The target is thiol peroxidase from Spiroplasma.

Target sequence: MLQLTIKGKPVHIKNEIIKVGDTLSFSAVNKKMDNMNLEQFNNKFKIISSVPSIDTKTCALQTIHFNKEATKLKDLVIITISKDLPFAQSRFCEKLKMNNNFHIWSDYRNNENNFSNTTNLLIDEIQLLARTISIVDKNNKVIYLQIVKEVTLEPNYDEVLKFIKTLT

Starting binder sequence: MERLSDEEVEKYIRFFRAAGLEEAVLEIERGGGAKGLMDIIARMEPNATVEEVRETLAAGEEKPENMVEMLREAYRAIQQ

A model of the two together, with the target as the first chain:
């Protein structure tokens, strides 16, 4: 059982979470309701950002931090995933002119192959995803994982970008 | 633009019916169509805008089976 906080109040993940060295495989949905999986991006490194909920602030911050650096790495894909329904996926930050490497996916389906069940990143008390950043290699092996202990805070983006530089 | 048209509401009703969600159809009709639909959607996805609901309808028309499945899962979740 892993303990996190929301505004200082304890919340829990019941099961052992995904870890560095695991192979990640899951199904999700995009805003056009296409079925999505990581196999679409074979041969690319992938940043997978889980969030409790997509909002305009989240889109803006992730675009700012990753879009600038991702243009330096031709083989990098950025995927943001939450429990939000496809309705919220149309909040995709059109105003921020995101490049083709940025994707927003929904984990709304409740099946064994979804992101929640394959990673165990669901916060039990609120049934939303923890705030995390993972990086998988071209074979979808997890090579980096950051879990934000206080869910309302932003990830340490400098740490993530420092790690990405080691891949070049 | 500020409200879903009667045609857009009817298209949503057809998706809810295809999903086997007759209770949702009754809620939409009792709520006066567009408002009733937006009330159900707000329970499934808080703060959804009319524009977002319209965009999802267009996506659903391109992928009707996926729309039906999504509505079924989402409506069942708010009934629990």

All structures here are computed rather than measured, and every verdict on binding is a prediction from the modelled interface.

## Variant 1

Problem: What happens when the binder takes I41R in helix 3 and E45D in the following loop?

Solution: Predicted affinity falls, and the starting design remains the incumbent. Ile41 rests against target Phe87, while Glu45 touches target Phe87 and Ala88 and forms a salt bridge with Arg91. The variant has no reliable pose, but arginine may be a poor substitute at a hydrophobic contact.

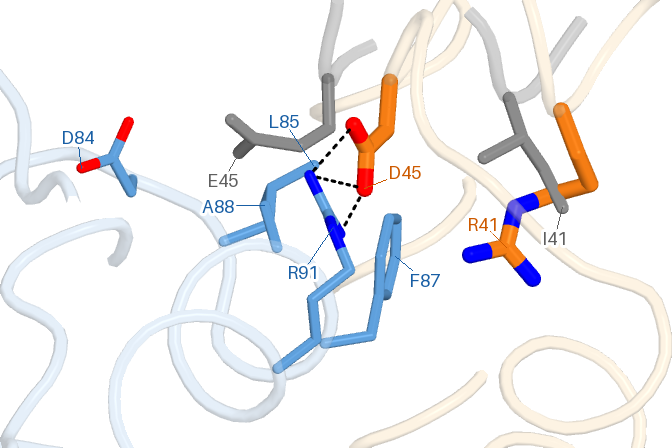
E45D and I41R near target Phe87 and Arg91, with old side chains gray, new ones orange and target residues blue. Dashes in these pictures mark polar contacts in a single prediction; only those that persist from model to model count as bonds in the text.

## Variant 2

Problem: How does loop mutation P46R fare with V53L and A59I in helix 4?

Solution: The variant scores far below the incumbent and cannot be placed confidently. Pro46 hydrogen-bonds through its backbone to target Arg91, Val53 touches target Phe87, and Ala59 meets target Lys32. Larger side chains may crowd these sites, and losing proline may loosen the loop.

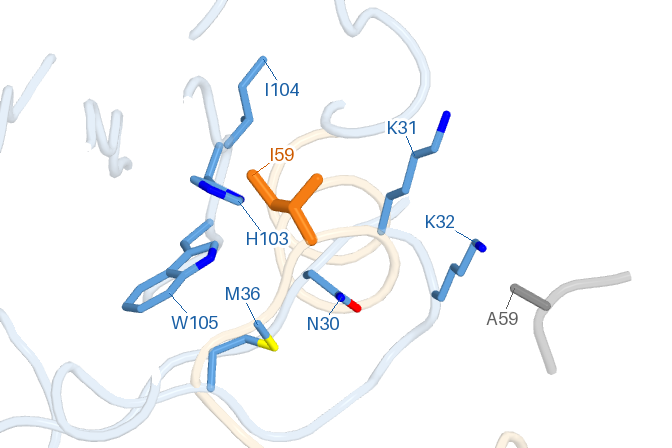
A59I, laid onto the incumbent's pose, near target Lys31, Lys32 and Met36.

## Variant 3

Problem: What comes of three aromatic mutations, E45W in the loop and N66W and M67F in helix 5?

Solution: Computed binding goes down, with no dependable pose. Tryptophan cannot reproduce Glu45's salt bridge. Binder Asn66 hydrogen-bonds to the backbone of target Met33 and binder Met67 packs against that residue, so rings may be too bulky there.

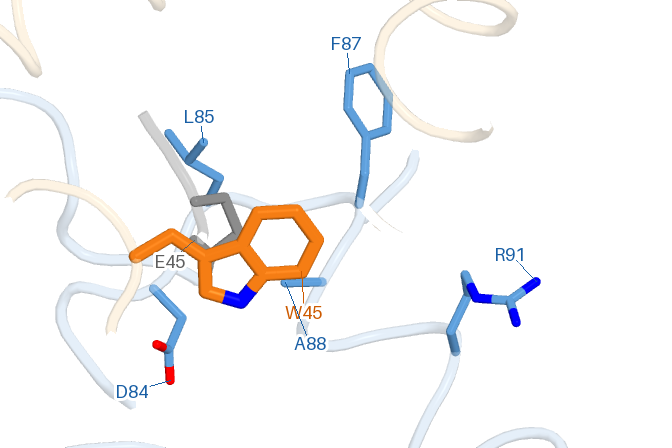
E45W near target Leu85, Phe87 and Arg91.

## Variant 4

Problem: What if I41W and E45Y accompany M70I in helix 5?

Solution: This combination is predicted to be deleterious, and its placement is uncertain. Binder Met70 lies against target Met33, Pro86, Phe87 and Tyr108, a patch that shorter, branched isoleucine might cover poorly. The two new rings could also crowd target Phe87.

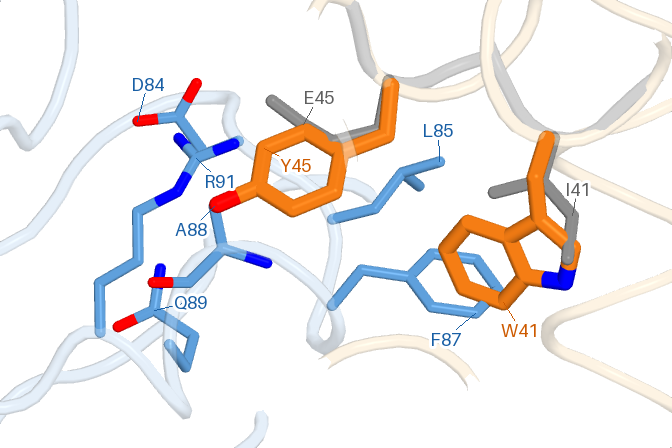
E45Y and I41W, laid onto the incumbent's pose, near target Phe87 and Arg91.

## Variant 5

Problem: What follows when E45Q and, in helix 5, E73N replace two acids with amides?

Solution: Predicted affinity rises, making this the incumbent. Binder Glu45 sat close to the like charge of target Asp84. Gln45 gives up the Arg91 salt bridge but hydrogen-bonds to Asp84 and keeps the bond to target Leu85's backbone, so relief of repulsion may contribute. Binder Glu73 only grazed target Tyr108, and Asn73 makes no lasting contact.

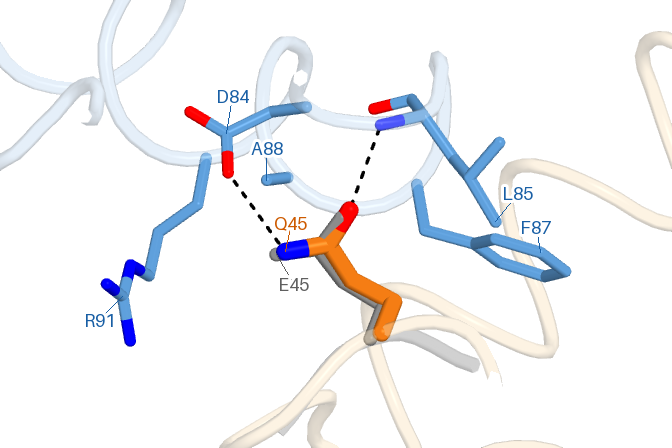
E45Q near target Asp84, Leu85 and Arg91.

## Variant 6

Problem: How does Q45D fare alongside T56V in helix 4 and M70F?

Solution: The variant is predicted to bind far better and becomes the incumbent. Met70 was by now touching only target Phe87 and Tyr108, whereas Phe70 also reaches Met33, Leu85 and Pro86. Val56 replaces threonine's hydroxyl with a methyl and adds target Pro86 to its Phe87 contact. Asp45 loses the Asp84 and Leu85 bonds but restores the Arg91 salt bridge.

Fuller hydrophobic packing is a plausible cause, though no mutation is isolated. Asp45 also appeared in variant 1, so its companions evidently matter.

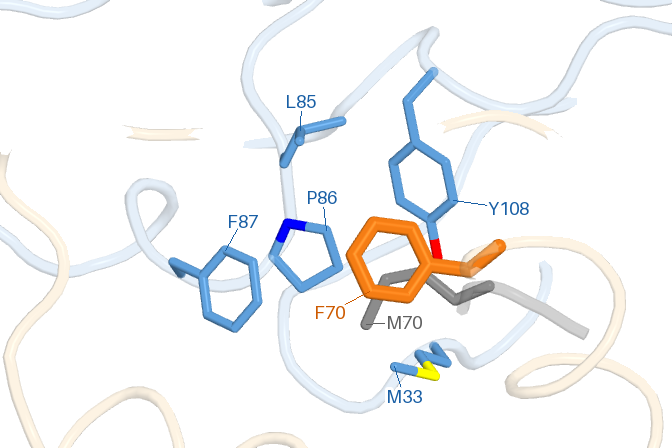
M70F among target Met33, Leu85, Pro86, Phe87 and Tyr108.

## Variant 7

Problem: What do D45S and the helix 4 mutations E52D and A59S do?

Solution: Computed binding drops sharply, and no clear pose emerges. Binder Asp45 and Glu52 both touch target Phe87 and pair with Arg91. Serine removes one charge and aspartate shortens the other's reach, which may undermine both bridges. Ser59 adds polarity where alanine met target Lys32.

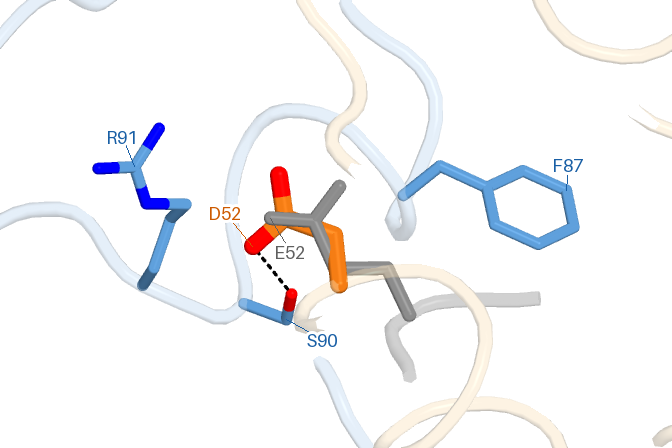
E52D near target Phe87, Ser90 and Arg91.

## Variant 8

Problem: How do loop mutations D45E and A48I combine with M67Q?

Solution: Together they score far below the incumbent, without a trustworthy pose. Binder Ala48 now sits against target Phe87, perhaps leaving little room for isoleucine. Gln67 makes the contact with target Met33 more polar, and Glu45 could revive the repulsion from target Asp84.

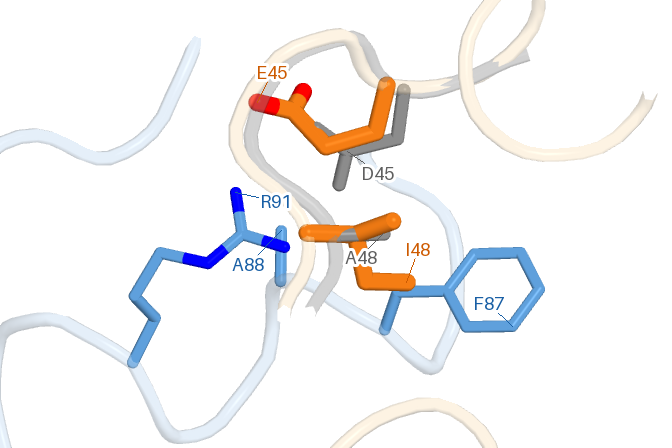
D45E and A48I, laid onto the incumbent's pose, near target Phe87, Ala88 and Arg91.

## Variant 9

Problem: What is the effect of E52S, N66Q and the reversion F70M?

Solution: The variant is predicted to bind worse. Binder Ser52 hydrogen-bonds to the backbone of target Phe87 but loses the Arg91 salt bridge. Gln66 touches target Met33 without asparagine's backbone bond, and Met70 no longer reaches Met33. These losses apparently outweigh gains such as a bond from binder Asp45 to target Ala88's backbone.

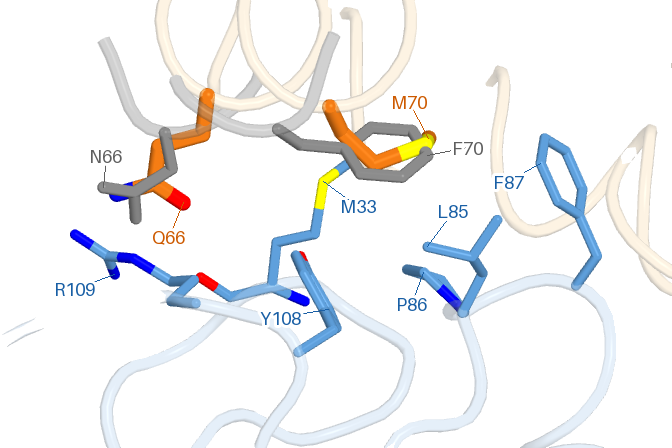
F70M and N66Q near target Met33, Phe87 and Tyr108.

## Variant 10

Problem: What happens with M44P, at the end of helix 3, and E52L?

Solution: Predicted affinity falls steeply, and the pose is unresolved. Leucine cannot replace Glu52's salt bridge to target Arg91. Binder Met44 only brushes target Leu85 and Phe87, but proline could distort the helix just before Asp45.

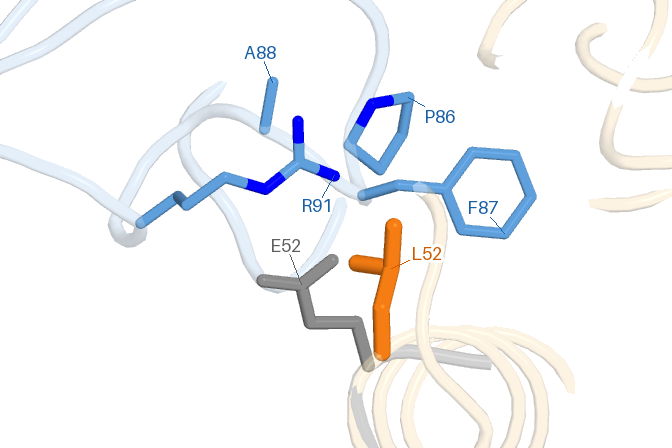
E52L, laid onto the incumbent's pose, near target Phe87 and Arg91.

## Variant 11

Problem: How does helix 5 respond to M67D, F70L and N73E?

Solution: The set is predicted to be strongly deleterious and yields no firm pose. Asp67 would put a charge beside target Met33, and Leu70 offers less surface than phenylalanine to the hydrophobic patch. Binder Asn73 has only a marginal contact with target Asn110, which says little about its role.

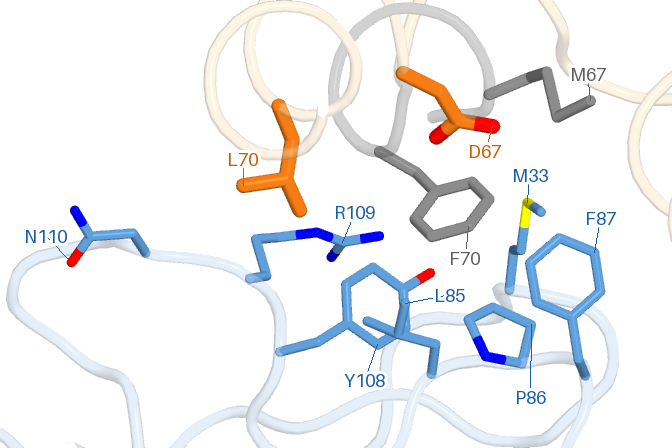
F70L and M67D, laid onto the incumbent's pose, near target Met33, Phe87 and Tyr108.

## Variant 12

Problem: What results from E52D, A59T and F70K?

Solution: Computed binding goes down a long way, with no reliable placement. Lys70 would bring a charge into the nonpolar patch that Phe70 covers, which is probably costly. Asp52 again shortens the reach toward target Arg91, and Thr59 adds bulk beside target Lys32.

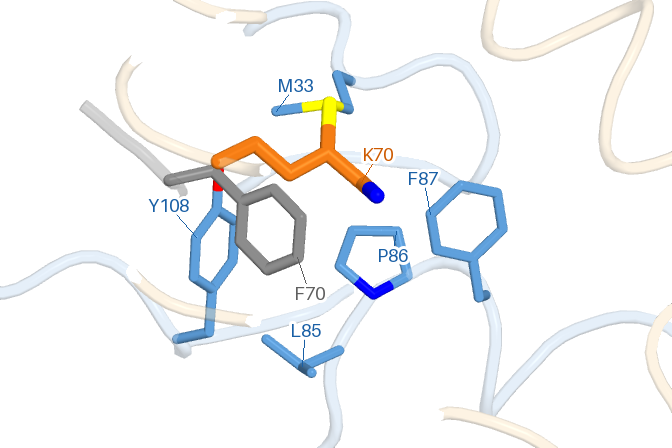
F70K among target Met33, Leu85, Pro86, Phe87 and Tyr108.

## Variant 13

Problem: How do the larger side chains of V56I, E69Y and F70W fare?

Solution: They score far below the incumbent. Binder Ile56 loses target Pro86, and Trp70 loses target Met33 and Leu85. Tyr69 trades a salt bridge with target Arg109 for a hydrogen bond to Asn110's backbone. The binder shifts and the bridge from its Asp45 to target Arg91 breaks, suggesting that the added bulk disturbs a close fit.

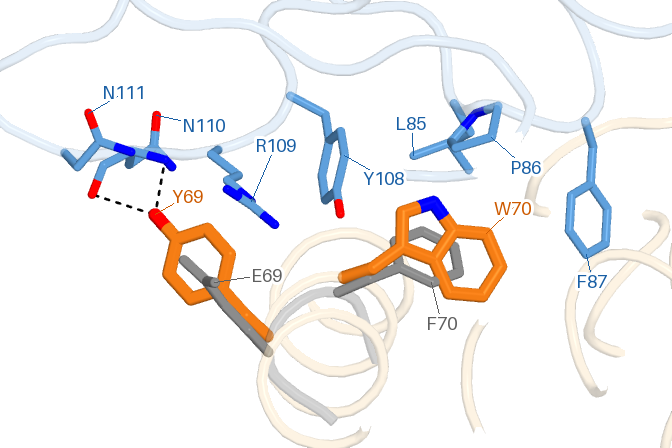
F70W and E69Y near target Phe87, Tyr108, Arg109 and Asn110.

## Variant 14

Problem: What if Y12L in helix 1 joins E52W and V56N?

Solution: The variant is predicted to bind much worse and has no convincing pose. Trp52 removes an acid that pairs with target Arg91, while Asn56 puts a polar amide where valine meets target Pro86 and Phe87. Either could be costly. Binder Tyr12 only skims Phe87, though it may support the fold.

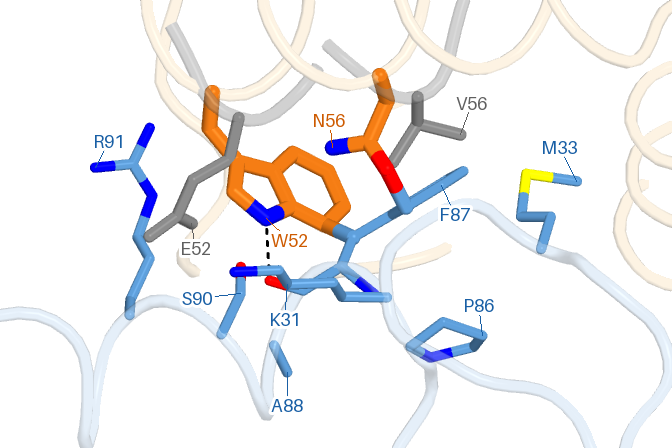
E52W and V56N near target Pro86, Phe87 and Arg91.

## Variant 15

Problem: What comes of I41V, loop mutation K63N and A77R in helix 5?

Solution: Computed binding goes up, and this variant becomes the incumbent. Binder Arg77 reaches the backbone of target Lys83, whereas alanine had no stable contact. Val41 still touches target Phe87, now joined by binder Met44. Binder Asp45 and Glu55 gain hydrogen bonds to target Ala88's backbone and Ser90, respectively. These additions seem to outweigh K63N's loss of a salt bridge with target Asp34.

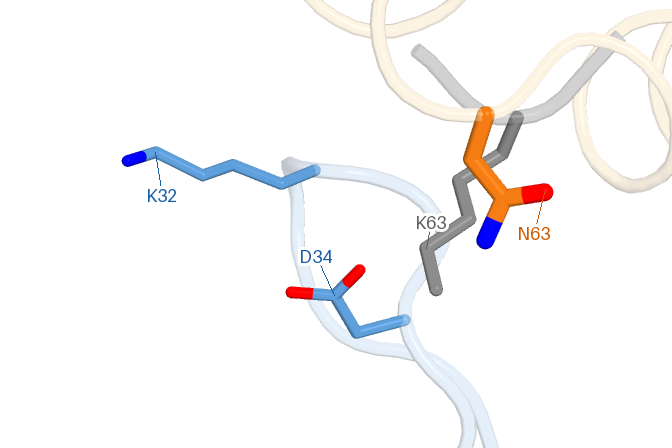
K63N near target Lys32 and Asp34.

## Variant 16

Problem: What do E52Y, V56M and, in helix 5, R76H do?

Solution: Predicted affinity falls substantially, and the pose is uncertain. Tyr52 cannot form a salt bridge with target Arg91, and Met56 may be too long for valine's place against target Pro86 and Phe87. Binder Arg76 hardly contacts target Asn110, so its part is unclear.

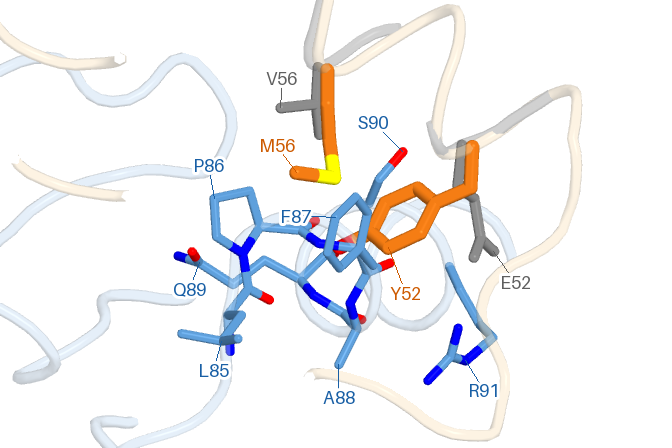
E52Y and V56M, laid onto the incumbent's pose, near target Pro86, Phe87 and Arg91.

## What the predictions favor

The best design is variant 15, which carries I41V, E45D, T56V, K63N, M70F, E73N and A77R. It has a confidently modelled interface and is predicted to bind far better than the start.

Final sequence: MERLSDEEVEKYIRFFRAAGLEEAVLEIERGGGAKGLMDIVARMDPNATVEEVREVLAAGEENPENMVEFLRNAYRRIQQ

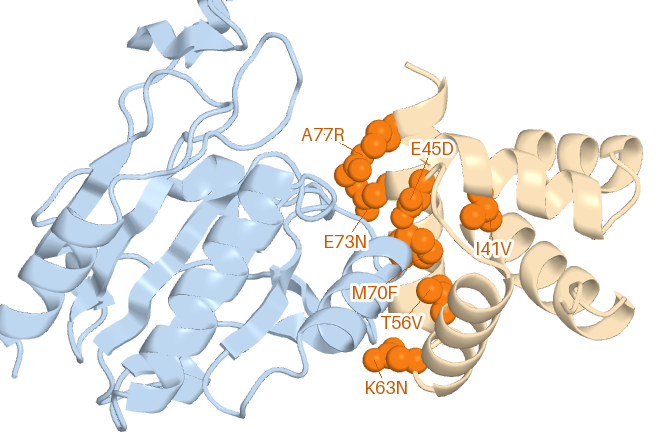
The final complex, with the target pale blue, the binder pale orange and side chains that differ from the start as orange spheres.

Mutations were always made in groups, so preferences at single positions are inferences. The predictions favor a snug hydrophobic surround for target Phe87, built from binder Val41, Met44, Ala48, Val53, Val56 and Phe70. Phe70 also spans target Met33, Leu85, Pro86 and Tyr108, with binder Met67 alongside on Met33.

At the rim, they favor binder Asp45 and Glu52 paired with target Arg91, and polar side chains that make hydrogen bonds: binder Glu55 to target Ser90, and binder Asn66, Asn73 and Arg77 to the backbones of target Met33, Asn110 and Lys83, respectively. The salt bridge to target Asp34 appears dispensable.

They disfavor charges in the hydrophobic patch, extra bulk at binder positions 41, 48, 56 and 59, and replacing Phe70. Every variant that replaces Glu52, even with aspartate, is predicted to bind worse.